Designing a minibinder against a TtsA-like glycoside hydrolase

The binder covers a surface made of two neighbouring patches. In one, helices and a glycine-containing loop present acidic side chains alongside a phenylalanine, an arginine and a histidine. In the other, a loop runs into the start of a helix, with isoleucines and a proline flanked by charged residues. The target is a bacterial TtsA-like protein with a glycoside hydrolase family 108 domain, and the binder has 65 residues. Structures and outcomes alike are computed: every verdict comes from scoring a predicted interface, and none from an experiment.

Target sequence: MISIDDFKLILTDTLQHEGKTSVDPADPGNWTGGKVGNGELRGTKKGISAARYPHLDVMALSDEQIEKLYFDDFWSGPRINHLDNFALARKVFDLYVNTGQAIRMLQRAINTVCCGQVAPRRAAPWRQTVARLTKGKPLRVDGIIGPITLEVLRACPYQAALRVALKGEAYNHYKRRNPLYIPGWLTRLAG

Starting binder: MEEEEKYDSDEEYYKKKFKKYKGKIKDLFKRIFSGEIIEEPNSEPYAIYFAFRKKYGLDIEDYLN

Backbone model:
Amino acid sequence: MISIDDFKLILTDTLQHEGKTSVDPADPGNWTGGKVGNGELRGTKKGISAARYPHLDVMALSDEQIEKLYFDDFWSGPRINHLDNFALARKVFDLYVNTGQAIRMLQRAINTVCCGQVAPRRAAPWRQTVARLTKGKPLRVDGIIGPITLEVLRACPYQAALRVALKGEAYNHYKRRNPLYIPGWLTRLAG
Amino acid sequence: MEEEEKYDSDEEYYKKKFKKYKGKIKDLFKRIFSGEIIEEPNSEPYAIYFAFRKKYGLDIEDYLN
Repeated sequence: MISIDDFKLILTDTLQHEGKTSVDPADPGNWTGGKVGNGELRGTKKGISAARYPHLDVMALSDEQIEKLYFDDFWSGPRINHLDNFALARKVFDLYVNTGQAIRMLQRAINTVCCGQVAPRRAAPWRQTVARLTKGKPLRVDGIIGPITLEVLRACPYQAALRVALKGEAYNHYKRRNPLYIPGWLTRLAG
Repeated sequence: MEEEEKYDSDEEYYKKKFKKYKGKIKDLFKRIFSGEIIEEPNSEPYAIYFAFRKKYGLDIEDYLN
């Protein structure tokens, strides 16, 4: 597992782009009910929104409490800290905070690089292991990092290729979004 | 590992385990909702709670009754 000290560095980097603090009443995320005028206007602090955490006074959170929320909801809870490769885990975390889709992107990248492979008798041992784990099929792209996703990922030796495939999935996601923001997203993706 | 062979996906694995751990997950929900810091964040009930909360949102309360 990746250390808490490494997570703190990863979080600091991501919050340079995602760490909005705002009490703007026109922003639905600043309302505990998730719509303008619904519930209470409690704002957003360093990306932690009243709409997502309606039971908290988000503007009163300490930096330590905010770090714990990111740790639980975007790192340890979704098991991103169980990805053995630091560069992969950092990118998955950043995409998860930014898009909410990073686990599905990762699973599609794993399928591209590691799954759905050739005749088992002549396949390398790791490919036979993956075929057994997935019952000869691609991973289901279910957005959940669990035992099957982790074991397939750990069996695959092509970790650099997985990072490239993940960026390709993110590229496809951003390409279909508002064109005004694409250059910024792709510049961030390159980093 | 033996239980993993009976499942076609991580979601199916966690759905069965959710039923098995429902009491522990209900306790975790209340502790986390009250702001308690969980000292064993790598446990299977913890992972299942967060997988279901991310997947189903606040509707997880309906599964805890």

In the starting model, the binder's N-terminal loop and first helix meet the target around K135 to T149. Its middle loop and second helix lie mainly along target residues K68 to H82. Each trial makes one or more substitutions in the parent sequence, meaning the best design so far, and is compared with that parent.

Trial 1. F50V, in the binder's second helix, scores below the parent sequence. The F50 ring rests against target D72, D73 and G77, whereas the valine variant cannot be placed on the target with confidence. Glycine leaves backbone exposed for a flat ring to cover, and the short, branched valine probably cannot reach across that surface.

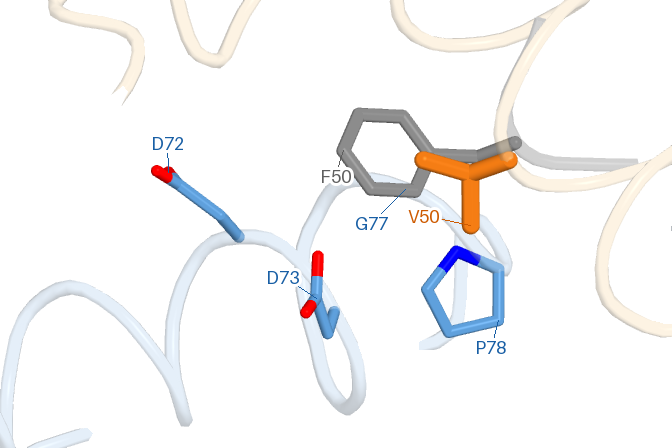
F50V near target D72, D73, G77 and P78, with the old side chain in gray, the new one in orange and target residues in blue. In every panel, a dashed line is a polar contact in that particular model; the text follows the consensus of the predictions, so the two can differ.

Trial 2. With N42Y, in the binder's middle loop, binding is predicted to be weaker. N42 touches target M1 and hydrogen-bonds to target H82. The tyrosine variant has no reliable bound model, so its contacts are unknown. A compact amide may suit this site because it offers a donor and an acceptor close to the backbone, while tyrosine holds its hydroxyl much farther out.

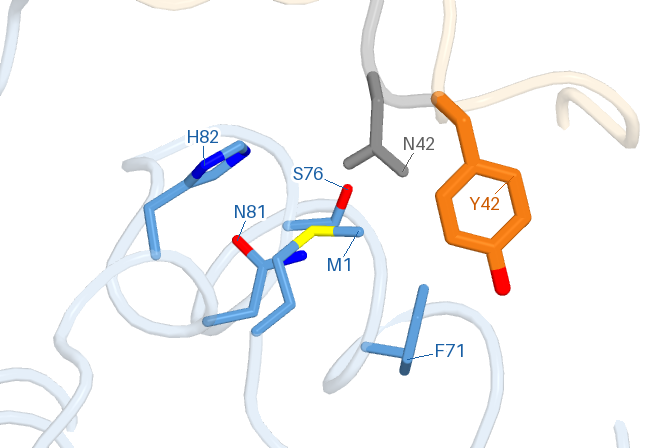
N42Y beside target M1, F71, S76, N81 and H82.

Trial 3. N42R, at the same loop position, also scores below the parent. Again the prediction settles on no convincing arrangement to replace the asparagine's contacts with target M1 and H82. Arginine has ample hydrogen-bond donors, but it is long and charged. Together with the tyrosine result, this suggests that the size and geometry of the polar group matter here.

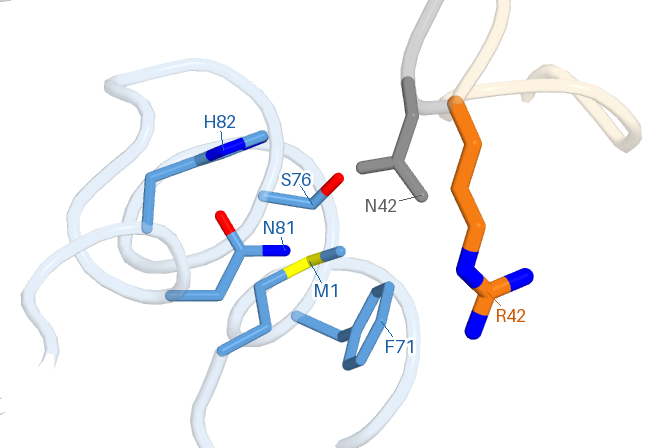
N42R beside target M1, F71, S76, N81 and H82.

Trial 4. The D10V variant, altered in the binder's first helix, is predicted to bind more weakly. D10 packs against target I144, G146 and I148 and hydrogen-bonds to the backbone of G146, I148 and T149, as well as to the T149 side chain. Backbone NH groups at the start of a helix are good partners for a carboxylate, which probably outweighs the repulsion from nearby target D142. Valine's side chain can form none of these bonds, and the variant's placement is uncertain.

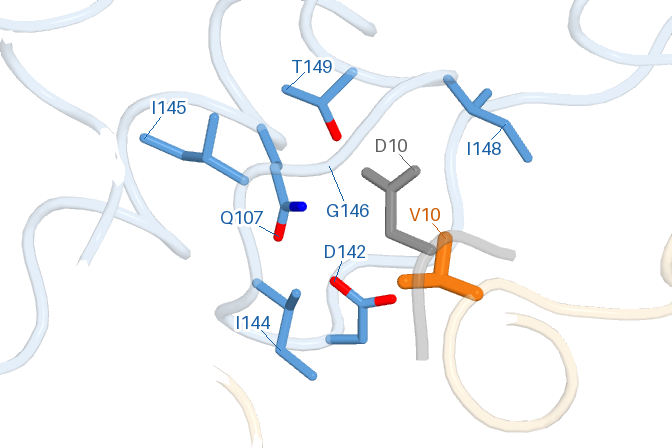
D10V, laid onto the earlier design's pose, with target D142, I144, G146, I148 and T149.

Trial 5. F33K, in the binder's first helix, scores above the parent. Neither the phenylalanine nor the lysine touches the target consistently. Elsewhere, binder E5 gains packing and a salt bridge with target R132. The effect may be indirect, perhaps through how the binder folds or sits, but contacts at position 33 do not explain it. F33K is carried forward.

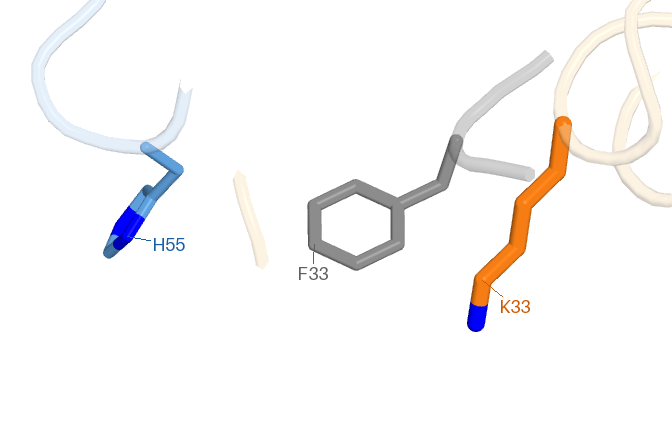
F33K with target H55.

Trial 6. A51V, in the binder's second helix, is predicted to bind more weakly than the new parent. The alanine has no persistent contact, while valine reaches target I144. Binder F50 also picks up target P78, and binder K54 bonds to the backbone of target G143. However, the binder's E4 loses target P147, its E5 loses the salt bridge to target R132, and its E11 stops packing against target D142. The added bulk may shift the binder, buying local contact at the expense of the N-terminal region.

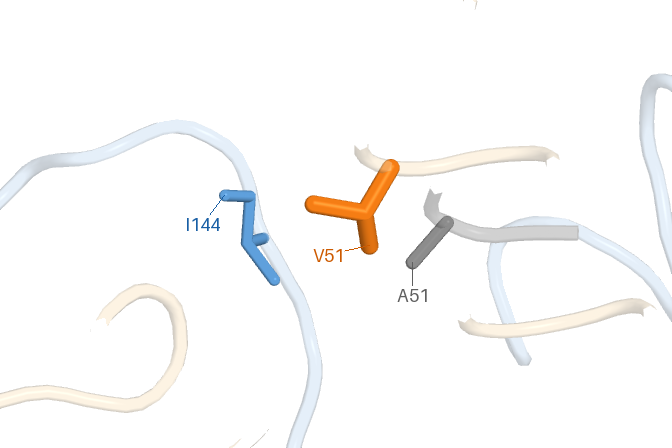
A51V next to target I144.

Trial 7. Together, K33E, F50R and A51V score far below the parent. They reverse the charge at 33, remove the ring that covers target D72 and G77, and enlarge the neighbouring alanine in the second helix. No trustworthy complex emerges, and this trial alone cannot divide the loss among the three substitutions.

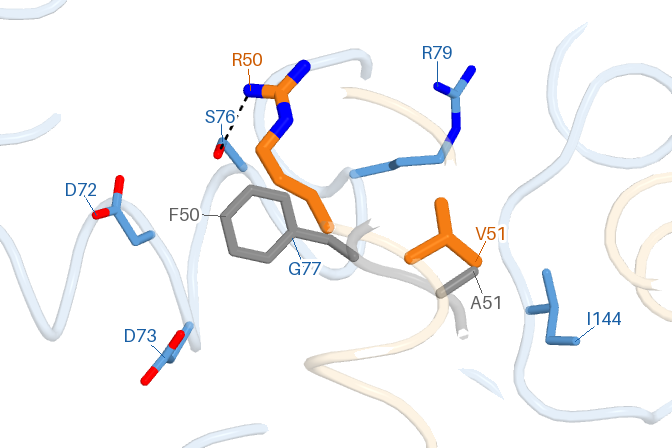
F50R and A51V with target D72, D73, S76, G77, R79 and I144.

Trial 8. F50R by itself is predicted to bind far more weakly, so it could be enough to account for the previous result. Arginine might seem a natural partner for target D72 and D73, yet the phenylalanine's packing on D72 and G77 gives way to a complex that cannot be modelled with confidence. As with valine, the likely explanation is that this surface favors a flat aromatic ring, and opposite charge does not make up for its loss.

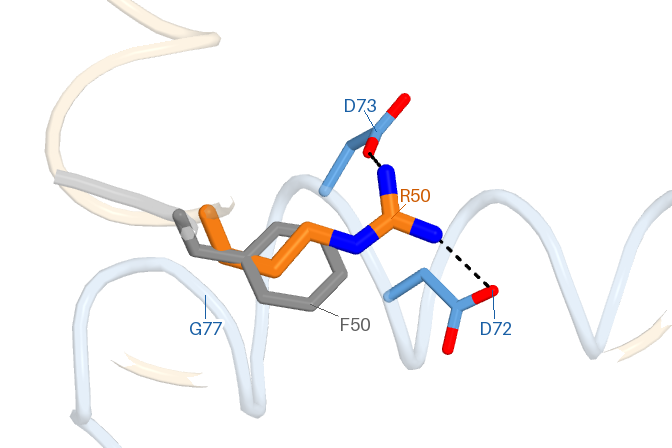
F50R facing target D72, D73 and G77.

Trial 9. The combination of E11F, F50Y and R53K scores below the parent. In the first helix, F11 keeps the glutamate's contact with target I144 but loses its packing and backbone hydrogen bond with target D142. In the second, Y50 still covers target G77, trades D72 for D73 and P78, and hydrogen-bonds to target Y96 and the D73 backbone. K53 only grazes D73, where arginine forms a salt bridge. Binder E4 and E5 also lose target P147 and R132, respectively. The lost contacts may outweigh the new ones, but no single substitution can be blamed.

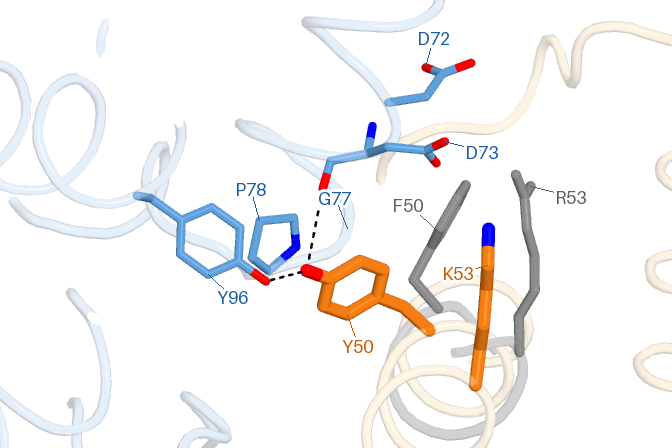
F50Y and R53K with target D72, D73, G77, P78 and Y96.

Trial 10. Weaker binding is predicted for E4K, E11S and A47W in combination. In the N-terminal loop, K4 keeps target P147 and removes a like-charge pairing with target E151. S11 adds a hydrogen bond to target D142 but no longer reaches I144. In the second helix, W47 retains the alanine's contact with target R79 and adds H82 and a bond to the S76 backbone. Meanwhile, the binder's E5, Y14 and Y46 lose packing against target R132, P147 and S76, respectively. Local gains seem to come with poorer seating elsewhere, though the individual effects are unresolved.

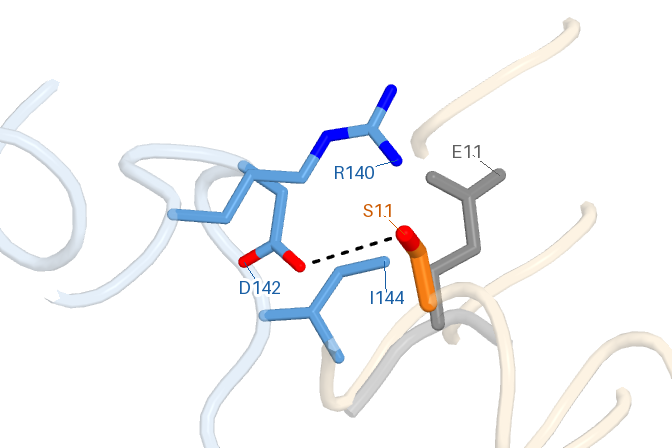
E11S with target R140, D142 and I144.

Trial 11. E4Y, in the binder's N-terminal loop, scores far above the parent. The glutamate touches target P147 but sits near the like charge of target E151. Tyrosine spreads across P147, I148 and E151, so it plausibly helps both by removing repulsion and by covering nonpolar surface. The loop's other contacts shift too: binder E5 moves its packing from target R132 to L133, and binder Y7 gains a backbone hydrogen bond to target K135 as binder D8 loses its salt bridge there. E4Y joins F33K in the parent sequence.

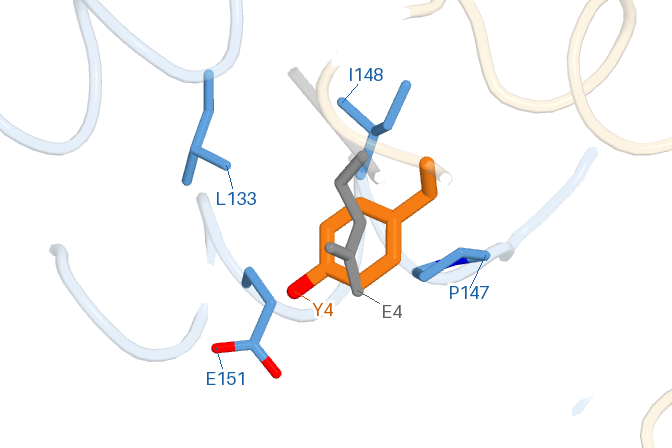
E4Y with target L133, P147, I148 and E151.

Trial 12. A variant carrying E12Y, P41F and L58H is predicted to bind more tightly. In the first helix, Y12 replaces a salt bridge to target R140 with packing and a hydrogen bond. In the middle loop, F41 packs against target F71 and S76, which proline only brushes, and binder Y46 gains a hydrogen bond to S76. Near the C terminus, H58 gives up the leucine's packing on target P54 and H55, keeping just a faint contact with H55. The new aromatic contacts are plausible contributors, but none of the substitutions is tested alone. All three are carried forward.

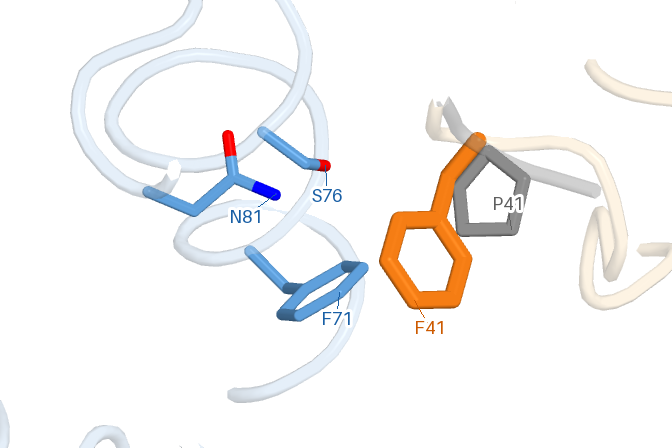
P41F with target F71, S76 and N81.

Trial 13. Y4F, N42Y and A47Y together score below the parent. F4 covers the same target residues as tyrosine: P147, I148 and E151. In this parent, N42 hydrogen-bonds to target N81 and H82 and makes a backbone bond with target R79. Y42 loses these bonds and rests on target M1 and F71. Y47 keeps target R79 and makes its own bond to H82, while binder Y12 loses its bond to target R140 and binder F41 leaves target S76. N42Y is a reasonable suspect given trial 2, although the other substitutions may contribute.

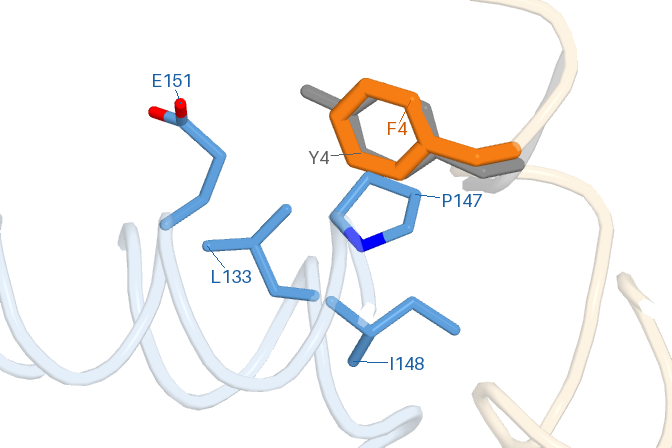
Y4F with target L133, P147, I148 and E151.

Trial 14. D8W, in the binder's N-terminal loop, is predicted to bind far more weakly. The aspartate makes only glancing contact with target K135, R140 and I148, whereas tryptophan packs against K135 and R140. Yet backbone hydrogen bonds disappear between binder Y7 and target K135, and between binder N42 and target R79. The large ring may displace the loop, and the negative charge may be useful beside these basic residues even without close contact.

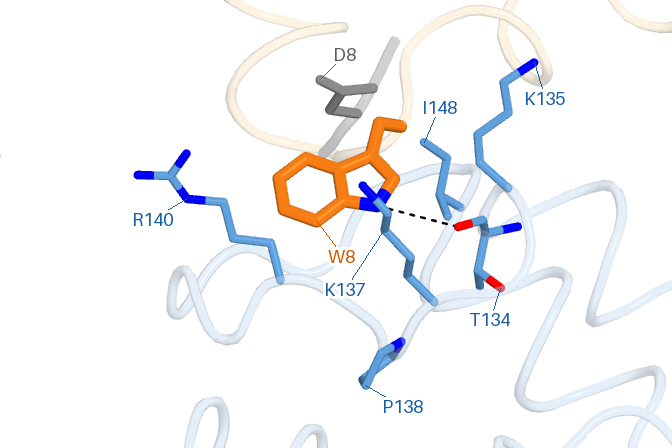
D8W with target K135, R140 and I148.

Trial 15. E5L, in the same loop, scores below the parent. E5 forms a salt bridge with target R132, packs against target L133 and makes a backbone hydrogen bond with target K135. Leucine keeps only the backbone bond, and binder Y12 also loses its hydrogen bond to target R140. A nonpolar side chain wins no packing on L133 here, and the lost charge pair is a likely cause of the decline.

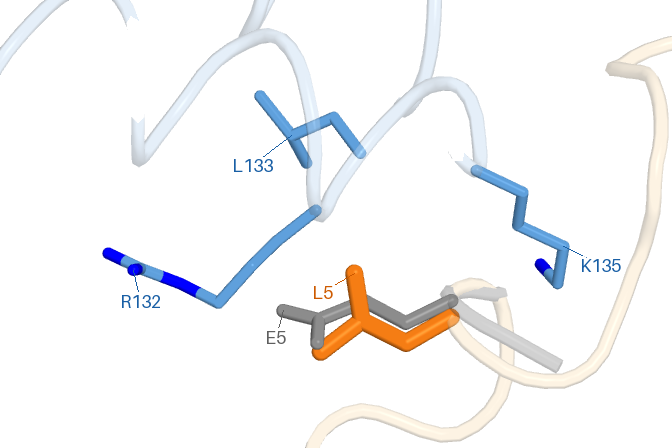
E5L with target R132, L133 and K135.

The best design is the one from trial 12, carrying E4Y, E12Y, F33K, P41F and L58H. It scores far above the starting binder, and its interface is predicted with confidence.

Final binder: MEEYEKYDSDEYYYKKKFKKYKGKIKDLFKRIKSGEIIEEFNSEPYAIYFAFRKKYGHDIEDYLN

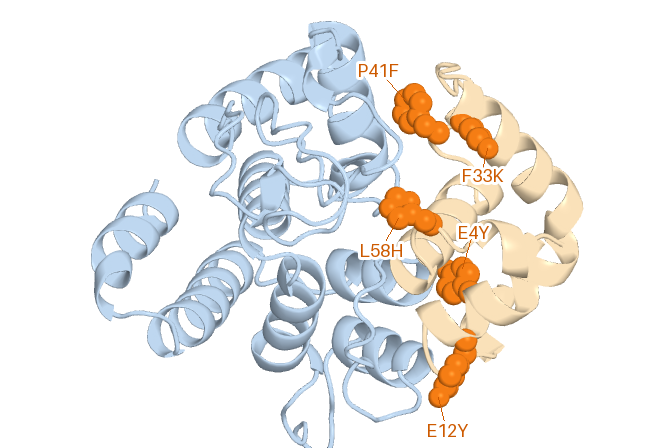
The whole final complex, with the target in pale blue, the binder in pale orange and side chains that differ from the start as orange spheres.

On the patch around target I148, the predictions favor an aspartate at binder position 10 to meet the exposed backbone of the target's helix, a tyrosine at 4 to cover P147, I148 and E151, and a glutamate at 5 to pair with R132. On the other patch, they favor a phenylalanine at binder position 50 over target D72, D73 and G77, and a compact asparagine at 42 beside target N81 and H82. Lysine is preferred to phenylalanine at 33, for reasons that remain unclear.

The evidence is less direct for binder Y12 against target R140 and binder F41 against target F71, which arrive together with H58. The same caution applies to the binder's E11, A47 and R53, which meet target D142, R79 and D73 and are changed only in combinations. The predictions argue against valine or arginine at 50, long or bulky side chains at 42, nonpolar replacements at 5 and 10, and added bulk at 8 or 51. In these models, a new contact is worth having only if the rest of the binder stays well seated on both patches.